Substitutions in a nanobody directed at ribosomal protein bS6

The target is bS6, a protein of the small ribosomal subunit of Blochmanniella floridana. The site comprises several of its β-strands and the adjoining loops.

Target sequence: MRYYEIVLIIHPDSDNQIDNLVNYYSEIIINSTGKIHRLENWGRRQLAYAIKNLNKAYYLLLNIEISKNILDILDNDFRFNEIILRYLIMRTKNIIVDPSAMVKKKDDNNQEGNNSTVCI

Starting nanobody (VHH) sequence: QVQLVESGGGLVQPGGSLRLSCAASGFTLSDYLMIWVRQAPGKGPEWIAYILGGYPGFRDDSTKGRFTISRDNAKNTLYLQMTSLKPEDTALYYCARFDFDSQSLDYRGPGTQVTVSS

The predicted pose of the binder on its target:
């Protein structure tokens, strides 16, 4: 079992598919005896750079515990998923459960996230 | 031509602080996922932290609490602010650009040495 941090950059017009995508990958991980230690939906954000002529994207952050074999399945699935524009998989040394900086910046006021400013 | 040049390393006592810089040329730094990597003598490279669209990530919580990754788009420069340095942080530190298509680093700098010793 290894720990991974995964960032998914998802097509901005995928509002009605995000929950299904989260459920789909969560089931793969859990049914494979893996664990999800952190799952954050950062919402639709302005991109710092254009991806396929898009200037916005949905962001999902996952910290998971899985075997290498299951990671290879996820990597292949991410590559061919039509609404995933880009992804990052980074092996981590430890379990990460603390909220990311994006959760702290979002604030509990539930302000609109569609106008978030990228920190420089 | 793509270039990455690190600076700011040196010898520091445990508990000290350093700020590493990575000056990028030949590309717009904010267009890419950028990563700080370290390599200790006799060990393989370790991804420490990344910044994507202004959003930082860290390989483990111990460096997250002590290190801060940031960038300055006007200067096209990536930073790693390190505090509470420990002897185990001794390594060559370099920045690298991530290529999403190959899922690997396509360019790196020569690095800057950080040595933490009493």
């Amino acid at each position: 079992m290894r720990y991974y941090e995964i960032v998914l950059i998802i097509h901005p017009d995928s509002d009605n598919q995000i929950d299904n995508l989260v459920n789909y990958y969560s089931e793969i991980i859990i049914n494979s005896t893996g664990k999800i230690h952190r799952l954050e939906n950062w919402g639709r954000r302005q991109l710092a750079y254009a991806i396929k002529n898009l200037n916005k994207a949905y962001y999902l952050l996952l910290n998971i515990e899985i075997s290498k074999n299951i990671l290879d399945i996820l990597d292949n699935d991410f590559r061919f998923n039509e609404i995933i524009l880009r992804y990052l998989i980074m092996r981590t040394k430890n379990i990460i459960v603390d909220p990311s900086a994006m959760v702290k910046k979002k604030d509990d006021n539930n302000q609109e996230g569609n106008n978030s400013t990228v920190c420089i | 031509q793509v270039q990455l040049v690190e600076s700011g390393g040196g010898l520091v006592q445990p508990g000290g602080s350093l700020r590493l810089s990575c000056a990028a040329s030949g590309f717009t730094l904010s267009d890419y996922l950028m990563i700080w990597v370290r390599q200790a003598p006799g060990k393989g490279p370790e991804w420490i932290a990344y910044i994507l669209g202004g959003y930082p990530g860290f390989r483990d919580d111990s460096t997250k609490g002590r290190f801060t990754i940031s960038r300055d788009n006007a200067k096209n420069t990536l930073y790693l602010q390190m505090t509470s340095l420990k002897p185990e942080d001794t390594a060559l530190y370099y920045c690298a650009r991530f290529d999403f298509d190959s899922q690997s680093l396509d360019y790196r700098g020569p690095g800057t040495q950080v040595t933490v010793s009493s």

All structures and binding outcomes described here are computed, and none is measured. Residues are numbered sequentially along each chain, without an antibody numbering scheme. Each trial modifies the current lead, meaning the best design so far, and is compared with it.

1. The substitution p.Gln103Phe makes predicted binding much weaker. In the starting design, Gln103 of CDR3 rests against target Tyr87 and hydrogen-bonds to its backbone. A phenylalanine side chain cannot form that bond, which may explain the loss, although the variant yields no reliable model of the complex.

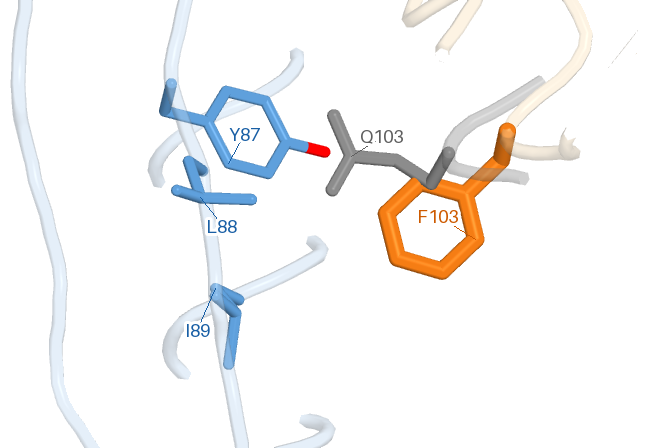
The p.Gln103Phe variant laid onto the earlier pose, with the old side chain gray, the new one orange, and target Tyr87, Leu88 and Ile89 blue. The close-ups each come from a single predicted structure, whose polar contacts are dashed; the text follows the consensus of the predictions, so the two can differ.

2. Together, p.Leu33Met in CDR1 and p.Tyr50Met in CDR2 are computed to be strongly unfavorable. In the current lead, Leu33 contacts target Leu88, while Tyr50 hydrogen-bonds to target Glu5 and lies against Val7, Leu88 and Met90. Methionine is more flexible and lacks the tyrosine hydroxyl, but the variant cannot be placed with confidence, and neither substitution can be blamed individually.

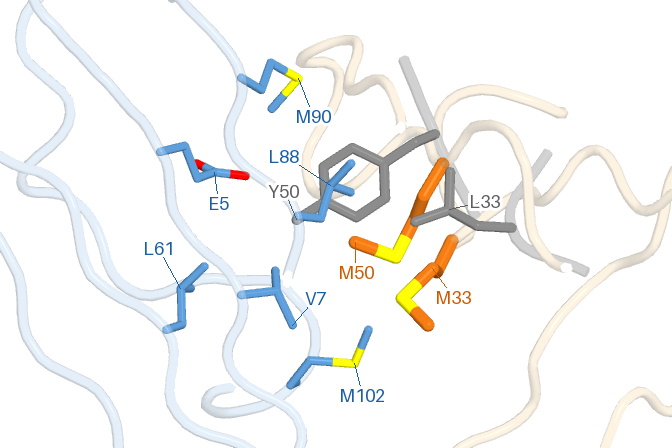
Substitutions p.Tyr50Met and p.Leu33Met, with target Glu5, Val7, Leu88 and Met90.

3. Predicted affinity is lower with p.Gly57Thr in CDR2 and p.Phe98Tyr in CDR3. Binder Gly57 originally grazes target Glu5, and binder Phe98 meets target Leu88. The pair adds a branched side chain and a ring hydroxyl, either of which might fit poorly. The new binding geometry is too uncertain to say which.

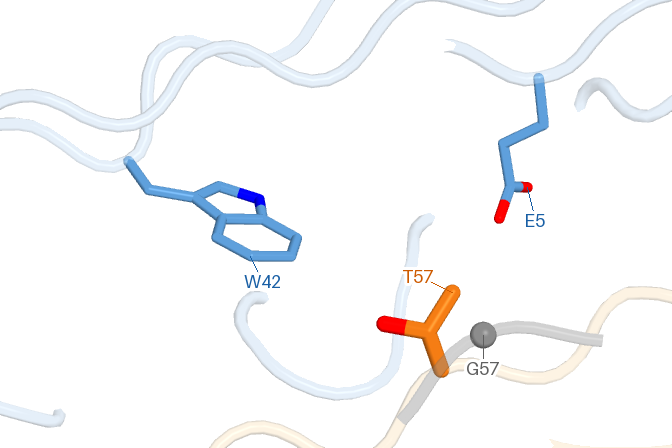
The p.Gly57Thr site, with target Glu5 and Trp42.

4. In CDR2, p.Leu52Ile is computed to be unfavorable. Binder Leu52 sits against target Ile9 and Tyr59, whereas no dependable pose emerges for isoleucine. Because the two residues are hydrophobic isomers, the position of the branch probably matters.

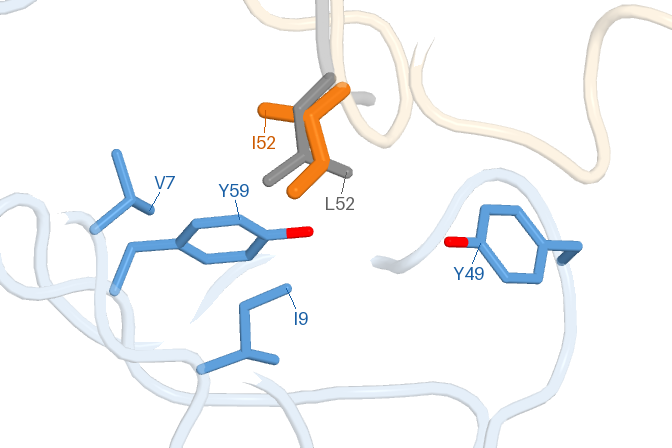
The p.Leu52Ile site, with target Val7, Ile9, Tyr49 and Tyr59.

5. With p.Leu33Tyr, predicted affinity is far lower. The CDR1 leucine makes a nonpolar contact with target Leu88, where a large ring with a polar tip may not fit. The variant's own contacts cannot be assigned reliably.

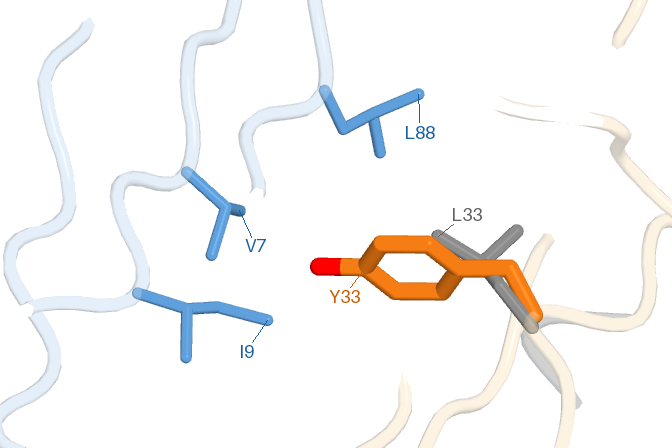
The p.Leu33Tyr variant laid onto the earlier pose, with target Val7, Ile9 and Leu88.

6. Predicted binding is much weaker for p.Gln103Gly, so the starting design remains the current lead. Glycine removes the side chain that touches and hydrogen-bonds to target Tyr87, and it may also loosen CDR3. No trustworthy pose is available to check this.

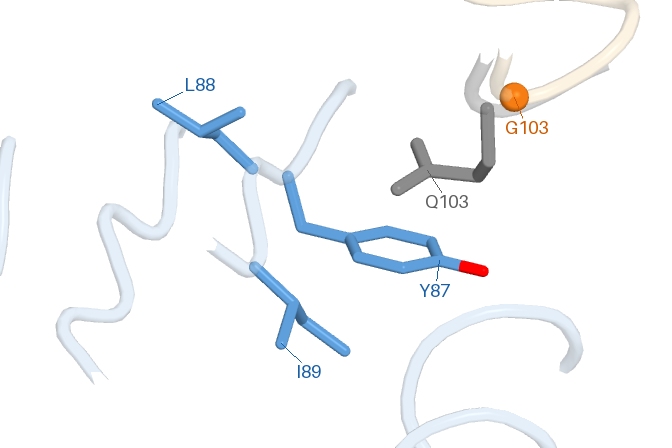
The p.Gln103Gly variant laid onto the earlier pose, with target Tyr87, Leu88 and Ile89.

7. The CDR2 substitution p.Gly54Glu is computed to be strongly favorable, and the variant becomes the current lead. Binder Gly54 only brushes target Val118 and Cys119, and the glutamate makes similarly marginal contact with target Met102 and Ile120. Binder Leu52 gains a contact with target Val7, but these small differences do not explain so large a gain.

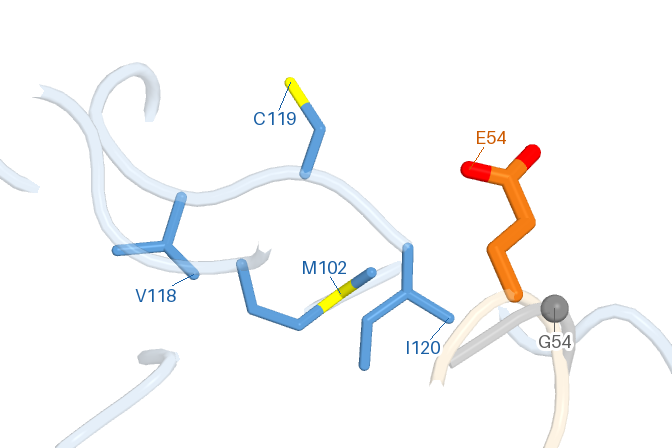
The p.Gly54Glu site, with target Met102, Val118, Cys119 and Ile120.

8. Introducing p.Tyr55Ile in CDR2 gives far lower predicted affinity. In the current lead, Tyr55 hydrogen-bonds to target Glu5 and Arg38 and nestles among Trp42, Leu61, Ser100 and Met102. Isoleucine touches target Trp42, Arg45, Tyr59 and Met102 but forms neither bond. The nanobody shifts, and its Arg59 and Asp60 lose, respectively, a backbone hydrogen bond and a salt bridge to target Lys93. The tyrosine thus appears to anchor the pose.

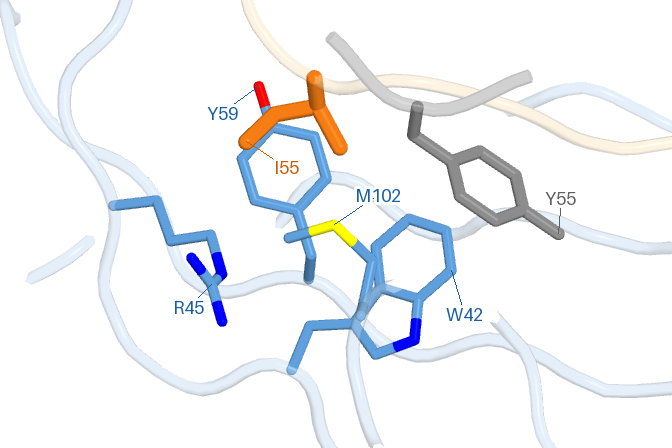
The p.Tyr55Ile site with the old binder laid onto the new pose, showing target Trp42, Arg45, Tyr59 and Met102.

9. For p.Gly57Leu, predicted binding is much weaker. Where glycine skims target Glu5 and Met90, leucine leans on target Trp42 in a displaced pose, and binder Tyr55 loses its hydrogen bond to target Glu5. The branched side chain may crowd this region, and a new salt bridge from binder Lys64 to target Asp98 evidently does not compensate.

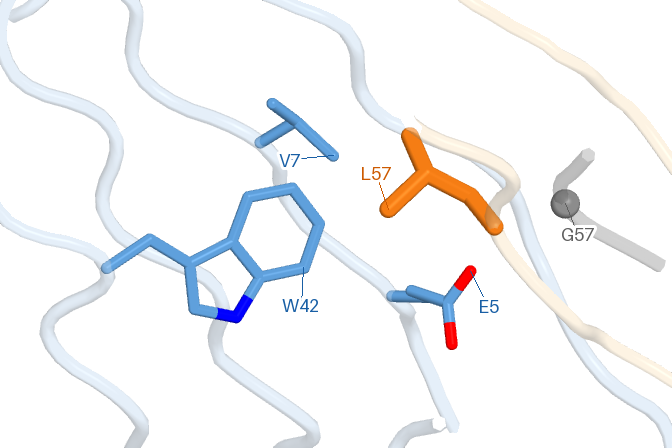
The p.Gly57Leu site, with target Glu5, Val7 and Trp42.

10. Predicted affinity is higher with p.Pro56Val, which is carried forward alongside Glu54. Neither residue at this CDR2 position touches the target consistently, although contact with target Val7 passes from binder Leu52 to Tyr50. The effect is presumably indirect, perhaps because removing the proline ring lets the loop relax.

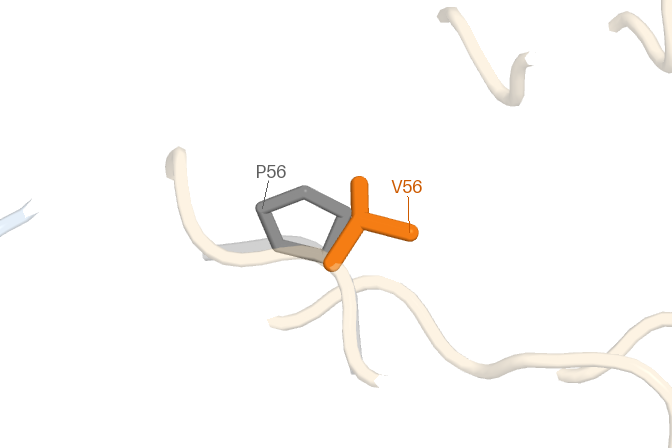
The p.Pro56Val site, with no target residue near enough to be drawn.

11. The substitution p.Leu52Val weakens predicted binding. Leucine contacts target Tyr59, whereas the shorter valine meets target Ile120, and binder Tyr50 loses its packing against target Glu5 and Val7. Taken with the isoleucine result, this suggests that β-branched side chains suit position 52 poorly.

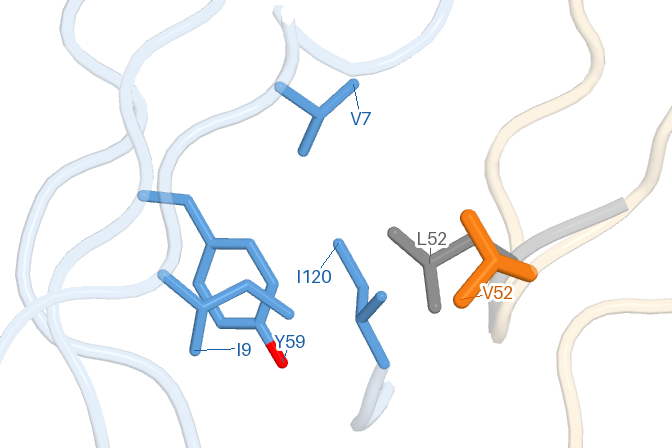
The p.Leu52Val site, with target Val7, Ile9, Tyr59 and Ile120.

12. Predicted affinity is essentially unchanged by p.Phe58His in CDR2, and the current lead stands. Both rings lie at the fringe of target Met90, Thr92 and Ile96, which may be why a more polar one is tolerated. Binder Tyr50 loses contact with target Val7 at no evident cost.

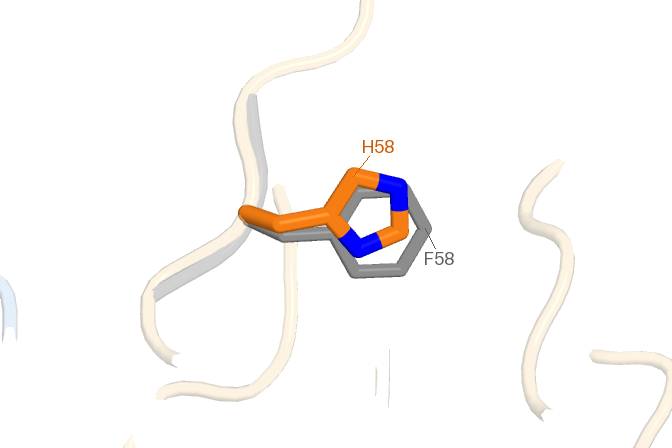
The p.Phe58His site, with no target residue within drawing range.

13. The substitution p.Tyr55Val is computed to be highly unfavorable. Valine contacts target Trp42 and Tyr59 but gives up the hydrogen bonds to Glu5 and Arg38 and the packing against Leu61, Ser100 and Met102. The nanobody moves, as it does with isoleucine, supporting a need for tyrosine's reach and hydroxyl.

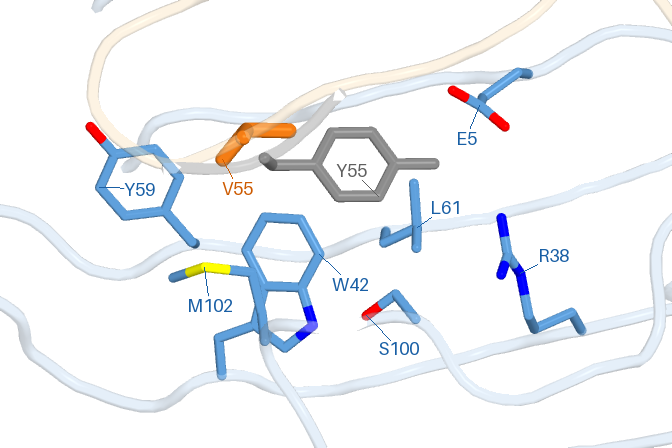
The p.Tyr55Val site, with target Glu5, Arg38, Trp42, Tyr59 and Met102.

14. With p.Gln103Arg, predicted binding stays about the same, and the substitution is not retained. Like glutamine, arginine lies against target Tyr87 and hydrogen-bonds to that residue. It adds a salt bridge to target Asp75, possibly offset by the nearby positive charge of target Arg79 and by loss of the salt bridge between binder Asp60 and target Lys93.

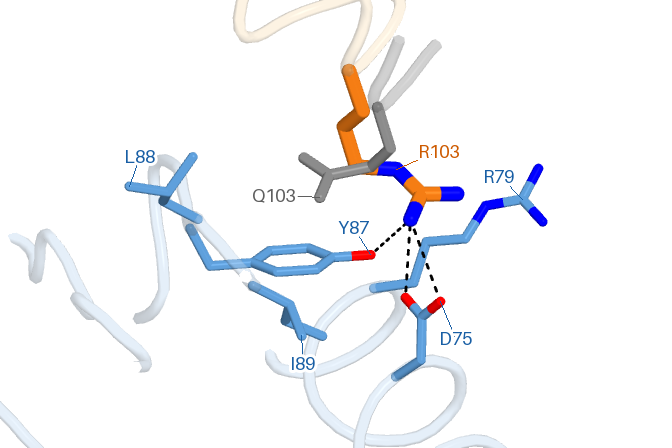
The p.Gln103Arg site, with target Asp75, Arg79 and Tyr87.

15. The substitution p.Gly57Met is computed to be roughly neutral and is not carried forward. Methionine replaces glycine's glancing contacts with packing against target Glu5 and Ile96, while binder Tyr50 loses packing against target Glu5 and Val7. The contrast with leucine suggests that bulk is tolerable here if it is flexible and unbranched.

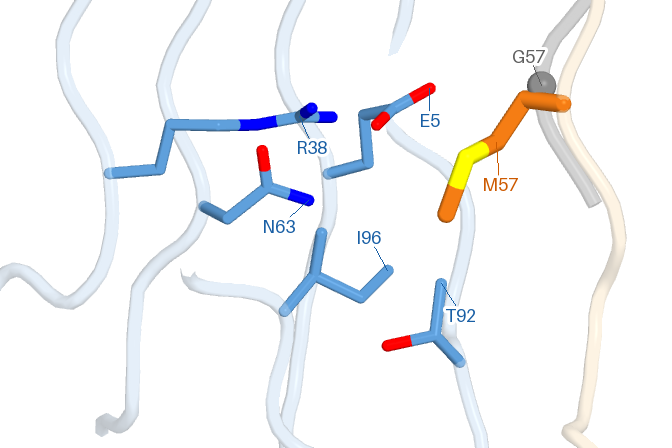
The p.Gly57Met site, with target Glu5, Arg38, Asn63, Thr92 and Ile96.

16. Lower predicted affinity follows p.Gln103Val. Valine scarcely reaches target Tyr87 and lacks glutamine's hydrogen bond, and binder Asp60 loses its salt bridge to target Lys93. The variants at position 103 all fit a preference for a long hydrogen-bond donor.

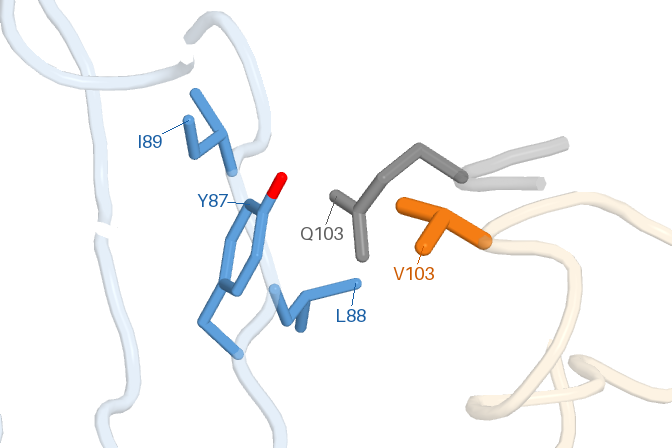
The p.Gln103Val site, with target Tyr87, Leu88 and Ile89.

17. Combining p.Gly57Ser and p.Phe100Trp makes predicted binding stronger, and both enter the current lead. Binder Ser57 forms a hydrogen bond to target Glu5 that glycine lacks. In CDR3, Trp100 keeps phenylalanine's contacts with target Ile9, Arg86 and Tyr87, and its larger ring also reaches Leu88. Binder Trp47 exchanges target Leu88 for Arg91 and Thr92, though similar exchanges occur in trials with no gain. Either substitution, or both, may be responsible.

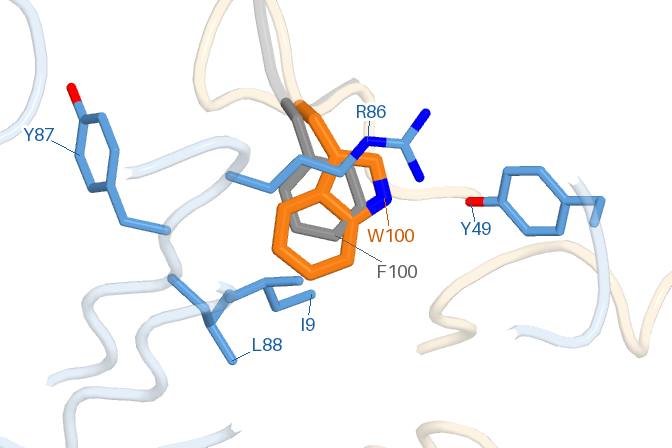
The p.Phe100Trp site, with target Ile9, Tyr49, Arg86, Tyr87 and Leu88.

The best design overall carries p.Gly54Glu, p.Pro56Val, p.Gly57Ser and p.Phe100Trp. Its interface is modelled with confidence, and its predicted binding is far stronger than that of the starting design.

Final sequence: QVQLVESGGGLVQPGGSLRLSCAASGFTLSDYLMIWVRQAPGKGPEWIAYILGEYVSFRDDSTKGRFTISRDNAKNTLYLQMTSLKPEDTALYYCARFDWDSQSLDYRGPGTQVTVSS

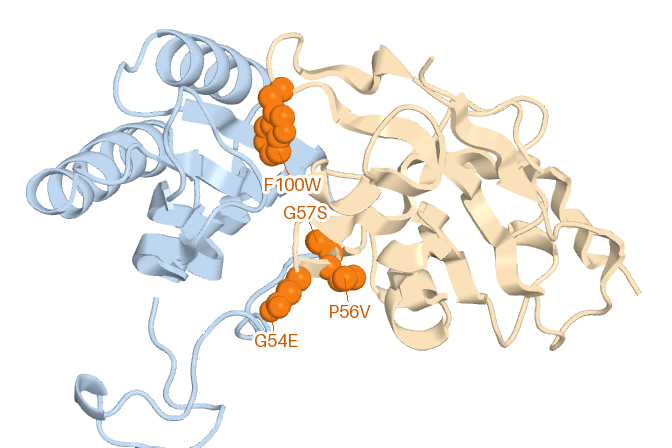
The whole final complex, with the target pale blue, the binder pale orange, and side chains that differ from the start as orange spheres.

Against this target, the predictions favor a binder that covers the nonpolar strand surface while hydrogen-bonding to its polar groups. Binder Leu33, Tyr50, Phe98 and Trp100 gather around target Leu88, and the hydroxyls of binder Tyr50, Tyr55 and Ser57 engage target Glu5, with Tyr55 also bonding to target Arg38. Binder Trp47, Arg59, Asp60 and Asp61 line the target segment from Met90 to Asn94, although no trial varies them.

The predictions also favor leucine at binder position 52, glutamate at 54, valine over proline at 56, and a long donor such as glutamine or arginine at 103. Position 57 appears to accept glycine or an unbranched side chain, and the benefit of Ser57 and Trp100 is supported only for the pair. The changes they argue against are β-branched residues at 52 or 55, leucine at 57, tyrosine at 33, and residues at 103 that give up the hydrogen bond to target Tyr87.